# Reading an antibody interface on a DUF2132 domain

An arginine on a helix lay at the centre of this site on the target, a DUF2132 domain-containing protein. The binder, an antibody Fv, met it with aromatic rings, an aspartate and the backbone of a loop. Nothing was measured at the bench: all structures and effects on binding were computed.

Target sequence: MNQPHTMALSRDPLHGITLETIVRTLVARHGWAKLGARVPIRCFRHHPTIQSSLTFLRKTPWARKQVEHLFVAELH

Starting Fv: VH: QVQLVQSGSELKKPGASVRISCKASGYFFTDDFINWVRQAPGQGLEWMGWISVEYGDPTYAQAFTGRFVFSLDTSVNTAYLQINSLEAGDTAVYYCARDTNLGFVVLEYWGQGTLVTVSS VL: QSALTQPPSASGSPGQSVTISCTGTSSDDGGFDIYSWYQQHPGSAPKLIIYEVSKRSSGVPDRFSGSKSGNTASLTVSGLQAEDEADYYCSSYARDDQLVFGGGTKLTVL

The two are predicted to dock like this:
């Protein structure tokens, strides 16, 4: 394992960013319909709200990871 | 403990209608979805769709977008499946199942099933 | 994902392990093919045994395990017991708010 750890220079790209901020940002950027097309979970597709989405994502680490991955991929 | 109790078996003629009830006990319907699943004799499970308890709107599987109607009476914690214009091919056991997963459909609690027999 | 293919039957002797496959036809590997497994004894309603690929439902023995590789989910029953003789169905949540069941696998304990 000889590759320098570039994460030490950039650290966690989600540092200081709450799950609520991530979800609100993705919704503002895409709207619920496009967000649900990219991450097809029912809380994004059936009567979606910020609150119901946060409730599910806080309990469901793999789904949260998918949403965070999408957010990070779109930072630039 | 969550229980789903379905109405009794039905014997019907082609062209009639039937309504199956699914009564929940041990909780109030809230953020739940009640799913309906069909199983013809000797066959596999076939998902028919779900109804949102909070909003009252159904989602049907494509094969079930015609003669099948989901409804609710939340005052008595009961979901209903109505089958109109019954055909012999509708002979099956019909299950209701509760899912509380806001992300996916996970059928954690099942009713005991209701046999509907359609014969001339 | 429009279809889930399971072998129609599987068998094993008591104490052995048996693996039942469930293969989807979708090429979408975006991480949203979430599989569940249901057990059904004759005359009874189905019972949830595995959800979210690998999580056991309450009261399910740890000899039941689930996994996924690509678009194939697997249910493994180790330490096979006579009571495990049943039909097993996989299911997956599809992108258009549809649930799909596999055709079922009859597990026989020899």
């Amino acid at each position: 394992m000889n590759q320098p750890h570039t994460m030490a220079l950039s650290r966690d790209p989600l540092h200081g960013i709450t799950l609520e901020t991530i979800v609100r940002t993705l919704v503002a950027r895409h709207g619920w319909a496009k967000l649900g097309a990219r991450v097809p979970i029912r809380c994004f597709r059936h009567h979606p709200t910020i609150q119901s989405s946060l409730t599910f994502l806080r309990k469901t680490p793999w789904a949260r990871k998918q949403v965070e991955h999408l957010f990070v991929a779109e930072l630039h | 403990q969550v229980q789903l109790v379905q109405s009794g078996s039905e014997l019907k003629k082609p062209g009639a209608s039937v309504r199956i009830s699914c009564k929940a006990s041990g909780y109030f319907f809230t953020d739940d979805f009640i799913n309906w699943v069909r199983q013809a004799p000797g066959q596999g499970l076939e998902w028919m769709g779900w109804i949102s308890v909070e909003y009252g709107d159904p989602t049907y599987a494509q094969a079930f977008t015609g003669r099948f109607v989901f409804s609710l009476d939340t005052s008595v914690n009961t979901a209903y499946l109505q089958i109109n214009s019954l055909e012999a091919g509708d002979t099956a056991v019909y299950y209701c199942a509760r899912d509380t997963n806001l992300g996916f459909v996970v059928l954690e609690y099942w009713g005991q099933g209701t046999l509907v027999t359609v014969s001339s | 994902q429009s279809a889930l293919t399971q072998p129609p039957s599987a068998s094993g002797s008591p104490g052995q392990s048996v693996t039942i496959s469930c293969t989807g036809t979708s090429s979408d590997d975006g991480g949203f093919d979430i599989y569940s497994w249901y057990q059904q004894h004759p005359g009874s309603a189905p019972k949830l045994i595995i959800y979210e690929v690998s999580k056991r439902s309450s009261g399910v023995p740890d000899r039941f395990s689930g996994s996924k590789s690509g678009n194939t989910a697997s249910l493994t029953v180790s330490g096979l017991q006579a009571e495990d003789e049943a039909d097993y169905y996989c299911s997956s949540y599809a992108r258009d708010d549809q649930l799909v069941f596999g055709g079922g696998t009859k597990l026989t304990v020899l």

Binder residues carry H: or L: for the heavy or light chain, and target residues have no prefix. Numbering is sequential along each chain and follows no antibody scheme.

That arginine, Arg42, formed a salt bridge with H:Asp99 and lay against H:Phe33 and H:Trp50. Nearby, Ile41, Phe56 and Trp62 offered a hydrophobic patch, while Arg45, His46 and His47 formed a polar edge. Each round began from the baseline, the best design so far.

## The hydrophobic patch and the polar edge

From what the model said, H:F104Y with L:D97S likely diminished binding in round 1. H:Phe104 had rested against Ile41, Phe56 and Trp62, but tyrosine kept only Trp62 and lost the backbone hydrogen bond to Arg42. Serine gave up the salt bridge from L:Asp97 to Arg45. Either a hydroxyl in a greasy patch or the missing charge could have been responsible.

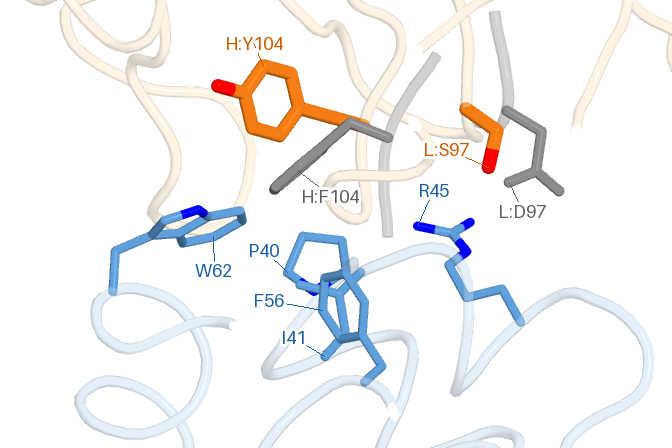
H:F104Y and L:D97S near Ile41, Arg45, Phe56 and Trp62, with old side chains gray, new ones orange and target residues blue. Here and below, any dashes link polar atoms that lie close in one sampled model; only those that persist from model to model count as bonds in the text.

Following H:D57T in round 2, the complex showed greatly impaired predicted binding. H:Asp57 in CDR-H2 had hydrogen-bonded to His46 and His47. The variant could not be placed reliably, but a neutral, branched threonine was plausibly a poor substitute for a carboxylate beside these histidines.

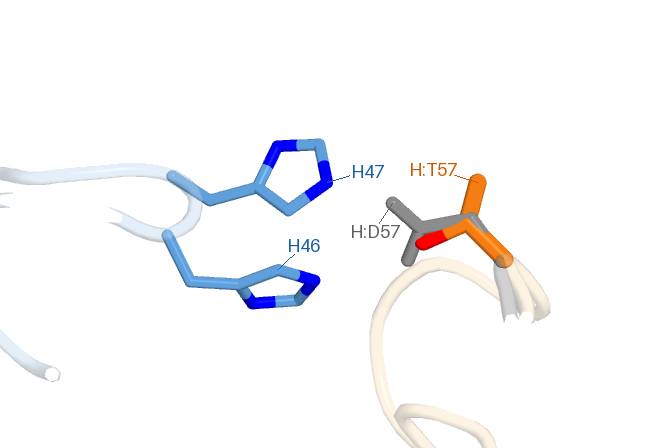
H:D57T laid onto the earlier pose, beside His46 and His47.

With H:L102I in place in round 3, the binder was predicted to outperform the baseline. Leucine in CDR-H3 had touched Phe56 and made a backbone-to-backbone hydrogen bond with Cys43. Isoleucine kept these and added packing against Cys43 and Ser52, suggesting that branching nearer the backbone fitted this surface better. Elsewhere, H:Phe104 reached Thr60 and L:Asp33 reached Trp62, although H:Asp57 lost its bond to His46. The mutation was carried forward.

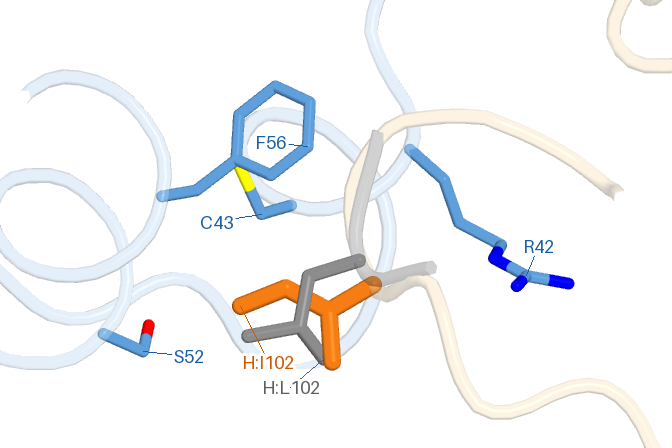
H:L102I among Arg42, Cys43, Ser52 and Phe56.

## Around Arg42 and Arg45

Given L:D97S alone in round 4, predicted binding dropped steeply. In this baseline, L:Asp97 in CDR-L3 paired with Arg45 and both touched and hydrogen-bonded to His46. The serine variant had no dependable pose. Its short, uncharged side chain probably could not serve this basic edge.

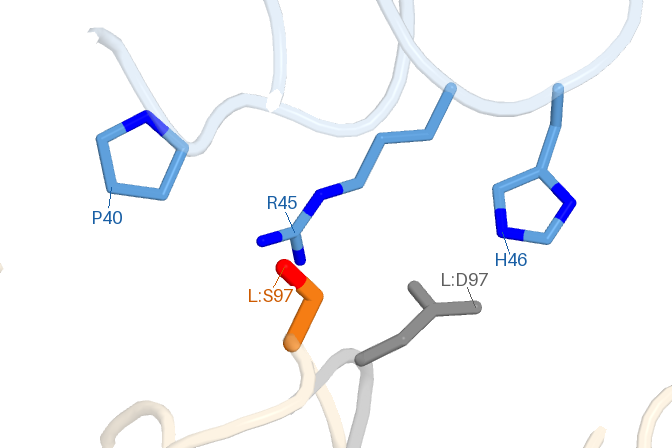
L:D97S laid onto the earlier pose, near Pro40, Arg45 and His46.

In round 5, H:W50Y sharply reduced modelled binding. The CDR-H2 tryptophan had spanned Arg42 and His46, whereas tyrosine reached only Arg42. H:Phe33 picked up His46, but L:Tyr93 lost its hydrogen bond to Arg45. The broad indole seemed to provide coverage that a smaller ring could not.

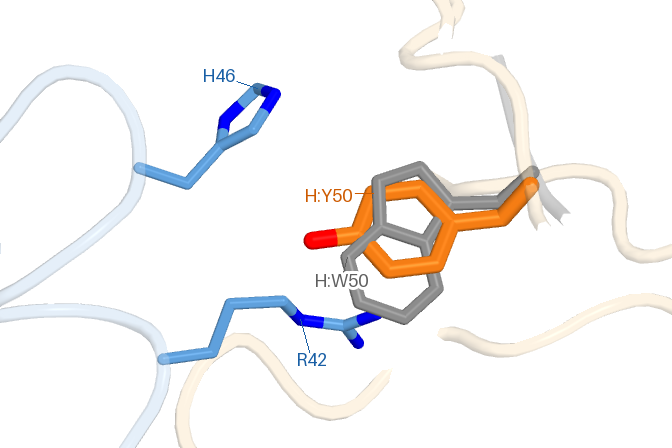
H:W50Y beside Arg42 and His46.

According to the model, H:G103F in round 6 likely diminished binding severely. H:Gly103 had hydrogen-bonded to Arg42, backbone to backbone, and no convincing arrangement emerged with phenylalanine. Such a close approach of main chains may have left no room for a side chain.

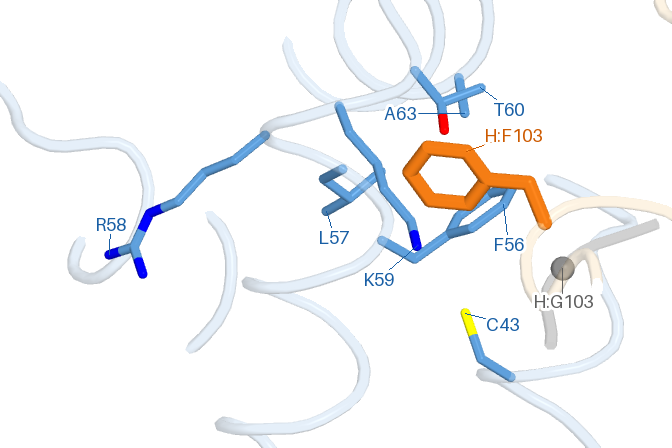
H:G103F laid onto the earlier pose, near Cys43, Phe56, Lys59 and Thr60.

Following H:F33E and H:G103D in round 7, computed binding was badly impaired. The mutations replaced a ring lying against Arg42 and the glycine bonded to its backbone, and the binder's position became uncertain. Acids might seem natural partners for arginine, but lost packing or crowding probably outweighed any attraction. Their separate effects were unresolved.

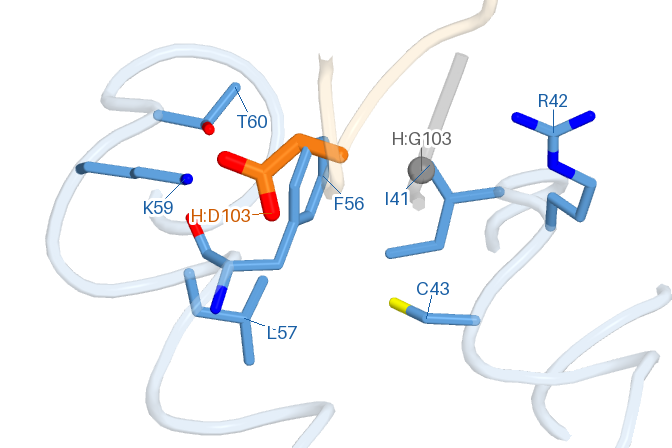
H:G103D laid onto the earlier pose, near Arg42, Cys43, Phe56 and Lys59.

## The light-chain loops and CDR-H1

With L:D96S in place in round 8, the binder was predicted to fall far short of the baseline. Both aspartate and serine only grazed Arg45, so their direct contacts did not explain the result. L:Tyr93 lost its hold on Ile41 and Arg45, hinting at an indirect effect on the shape of CDR-L3.

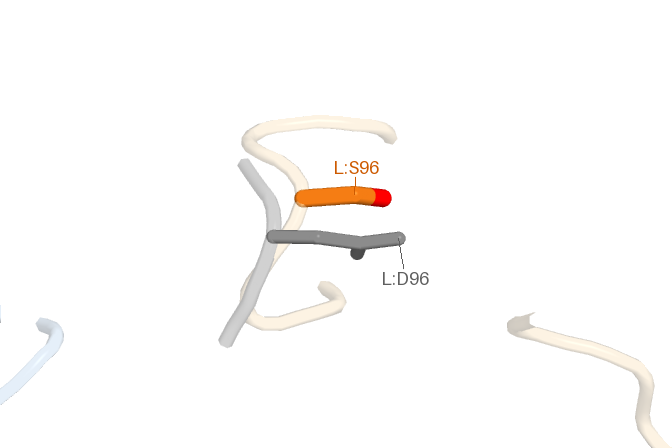
L:D96S, with no target residue close enough to be drawn.

Given L:I34N and L:Y93H in round 9, expected binding dropped. L:Ile34 had leaned on Trp62, while asparagine found no lasting partner. L:Tyr93 had covered Pro40, Ile41 and Arg42 and hydrogen-bonded to Arg45, while histidine merely brushed Arg42. A new salt bridge from L:Asp96 to Arg45 apparently did not repay the combined loss of packing.

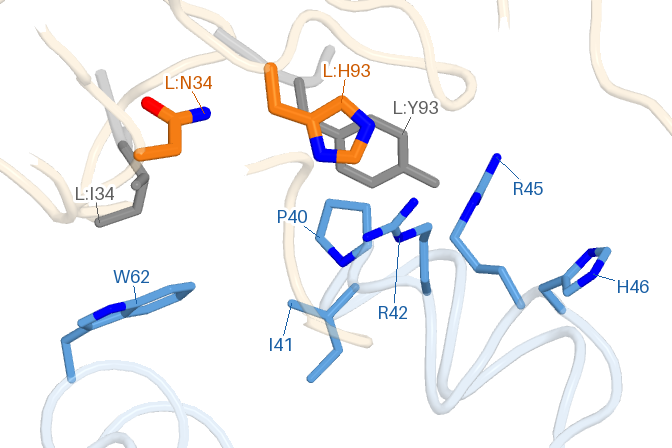
L:Y93H and L:I34N near Pro40, Ile41, Arg42, Arg45 and Trp62.

In round 10, H:F33Y with L:A94G boosted predicted binding. Tyrosine in CDR-H1 preserved the aromatic contact with Arg42. L:Ala94 had scarcely reached Arg45, but glycine made a backbone hydrogen bond to it, perhaps because the loop could turn more freely. Neither mutation was tried alone, so the credit belonged to the pair, and both joined the baseline.

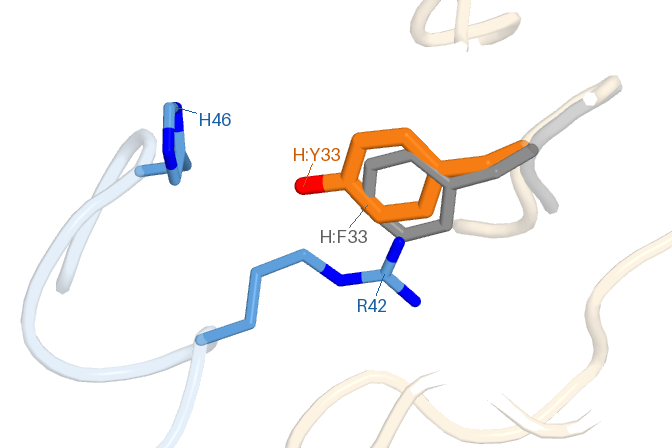
H:F33Y beside Arg42 and His46.

From what the model said, L:Y93F in round 11 likely weakened binding greatly. Phenylalanine stayed against Arg42 but lost the tyrosine's hydrogen bond to Arg45 and its contact with Ile41. Even a regained salt bridge between L:Asp97 and Arg45 did not compensate, suggesting that the hydroxyl helped seat the ring.

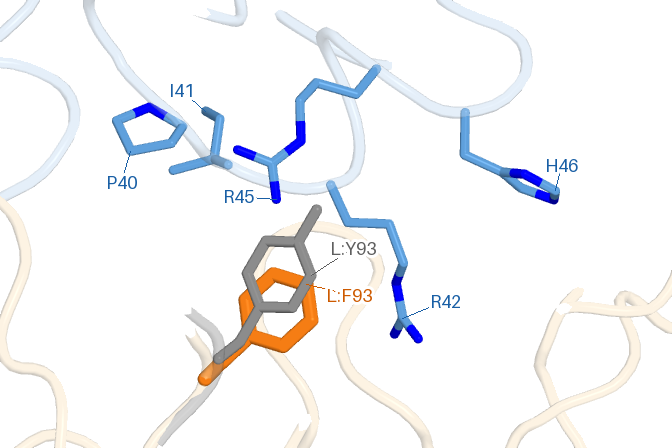
L:Y93F among Pro40, Ile41, Arg42, Arg45 and His46.

Following L:D97N in round 12, the modelled complex showed impaired binding. L:Asp97 now lay against His46 and hydrogen-bonded to it, whereas asparagine only skimmed Arg45. H:Tyr33 and H:Asp57 bonded to His46 instead. Because the amide nearly matched aspartate in size, the result pointed to a role for the charge.

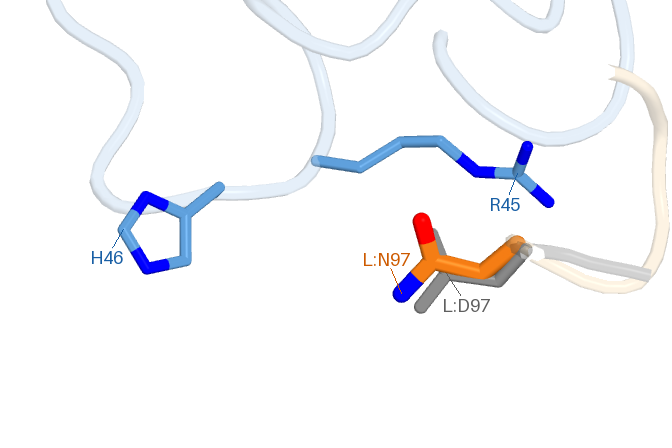
L:D97N beside Arg45 and His46.

## The CDR3 loops and their neighbours

With H:V105E and L:E52T in place in round 13, the binder was predicted to underperform the baseline by a wide margin. H:Val105 had pressed against Arg42, while L:Glu52 had hardly met Thr60. The variant settled into no trustworthy pose. Burying another acid near Arg42, already paired with H:Asp99, may have been costly, though the light-chain mutation could also have mattered.

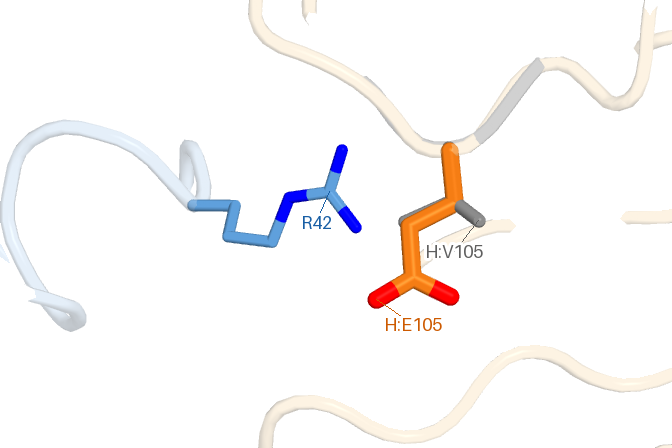
H:V105E laid onto the earlier pose, beside Arg42.

Given L:Y93P and L:G94D in round 14, computed binding fell sharply. Neither new residue held a steady contact, so packing on Ile41 and Arg42 vanished from these positions, along with hydrogen bonding to Arg45. Proline removed the aromatic ring, and both mutations restricted the backbone, which may have reshaped CDR-L3.

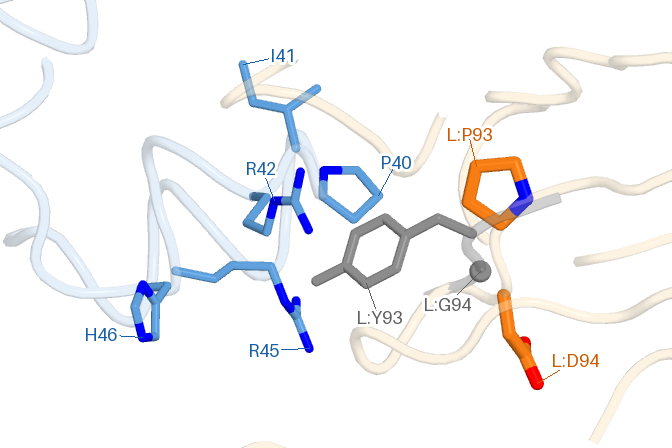
L:Y93P and L:G94D near Ile41, Arg42 and Arg45.

In round 15, H:F104E with H:V105Q greatly reduced predicted binding. Glutamate still touched Ile41 and Trp62 and bonded to the Arg42 backbone, but it lost the ring's contacts with Phe56 and Thr60. Glutamine retained little of valine's contact with Arg42, and H:Asn101 and H:Ile102 lost their backbone hydrogen bonds. Together, the polar replacements appeared to unseat CDR-H3.

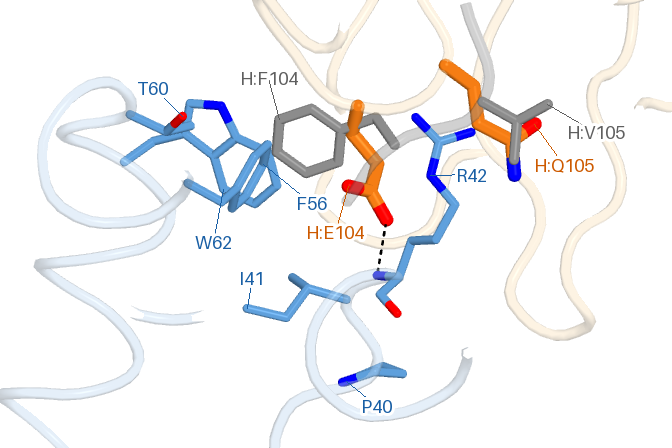
H:F104E and H:V105Q among Ile41, Arg42, Phe56, Thr60 and Trp62.

By the model's account, L:D97E in round 16 likely diminished binding markedly. Glutamate lay against Arg45 and abandoned aspartate's contacts with His46, while L:Tyr93 lost its bond to Arg45. Read alongside serine and asparagine, this suggested that the position needed both a negative charge and aspartate's particular reach.

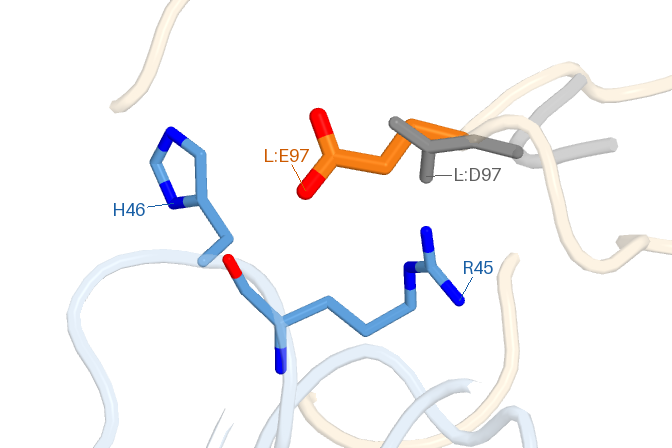
L:D97E beside Arg45 and His46.

Following H:W50Y and L:I34K in round 17, predicted binding was severely impaired. H:Trp50 had covered Arg42 and His46, and L:Ile34 had touched Trp62, but the variant's placement remained unclear. The tyrosine had already fared poorly alone on an earlier baseline. A charged lysine at a hydrophobic contact may have added to the cost.

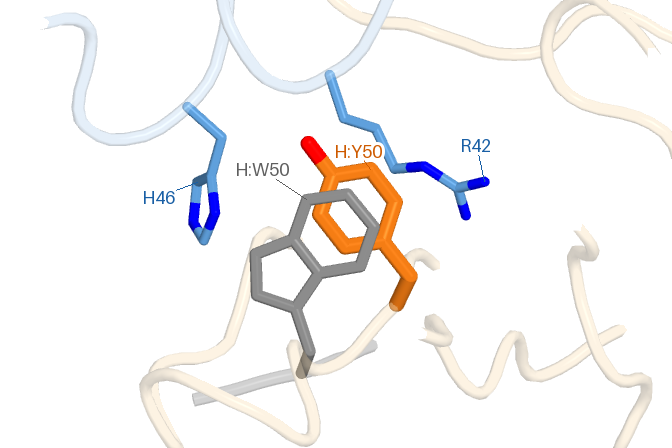
H:W50Y beside Arg42 and His46.

## The assembled interface

The best design overall came from round 10 and carried H:F33Y, H:L102I and L:A94G. Its predicted binding was far better than that of the starting Fv, and its interface was modelled with moderate confidence.

Final Fv: VH: QVQLVQSGSELKKPGASVRISCKASGYFFTDDYINWVRQAPGQGLEWMGWISVEYGDPTYAQAFTGRFVFSLDTSVNTAYLQINSLEAGDTAVYYCARDTNIGFVVLEYWGQGTLVTVSS VL: QSALTQPPSASGSPGQSVTISCTGTSSDDGGFDIYSWYQQHPGSAPKLIIYEVSKRSSGVPDRFSGSKSGNTASLTVSGLQAEDEADYYCSSYGRDDQLVFGGGTKLTVL

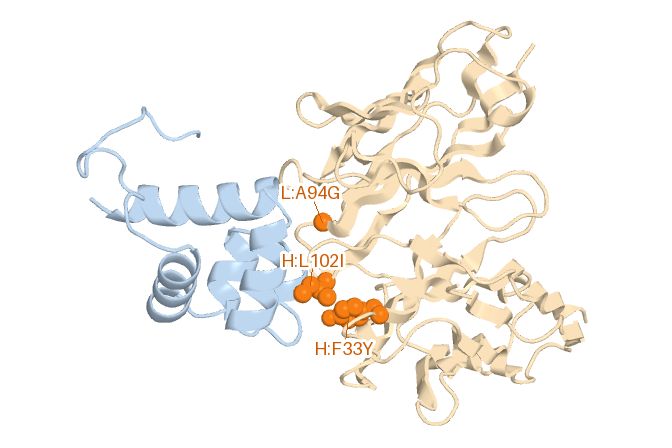
The final complex, with the target pale blue, the binder pale orange and the side chains that differ from the start as orange spheres.

## What this target wanted

The predictions favored enclosing Arg42, with H:Asp99 supplying the countercharge and H:Tyr33, H:Trp50, H:Val105 and L:Tyr93 supplying packing. In CDR-H3, they favored backbone hydrogen bonds to Arg42 and Cys43, with β-branched H:Ile102 followed by tiny H:Gly103. The hydrophobic patch was best served by nonpolar H:Phe104 and L:Ile34.

Along the polar edge, the model preferred short carboxylates at H:Asp57 and L:Asp97 for the histidines, and the L:Tyr93 hydroxyl and L:Gly94 backbone for Arg45. It also favored keeping L:Asp96, despite its faint contact.

The predictions argued against giving H:Gly103 a side chain, shrinking H:Trp50, or replacing nonpolar packing residues with polar or charged ones. They also disfavored seemingly conservative swaps that altered the hydroxyl of L:Tyr93 or the charge or length of L:Asp97.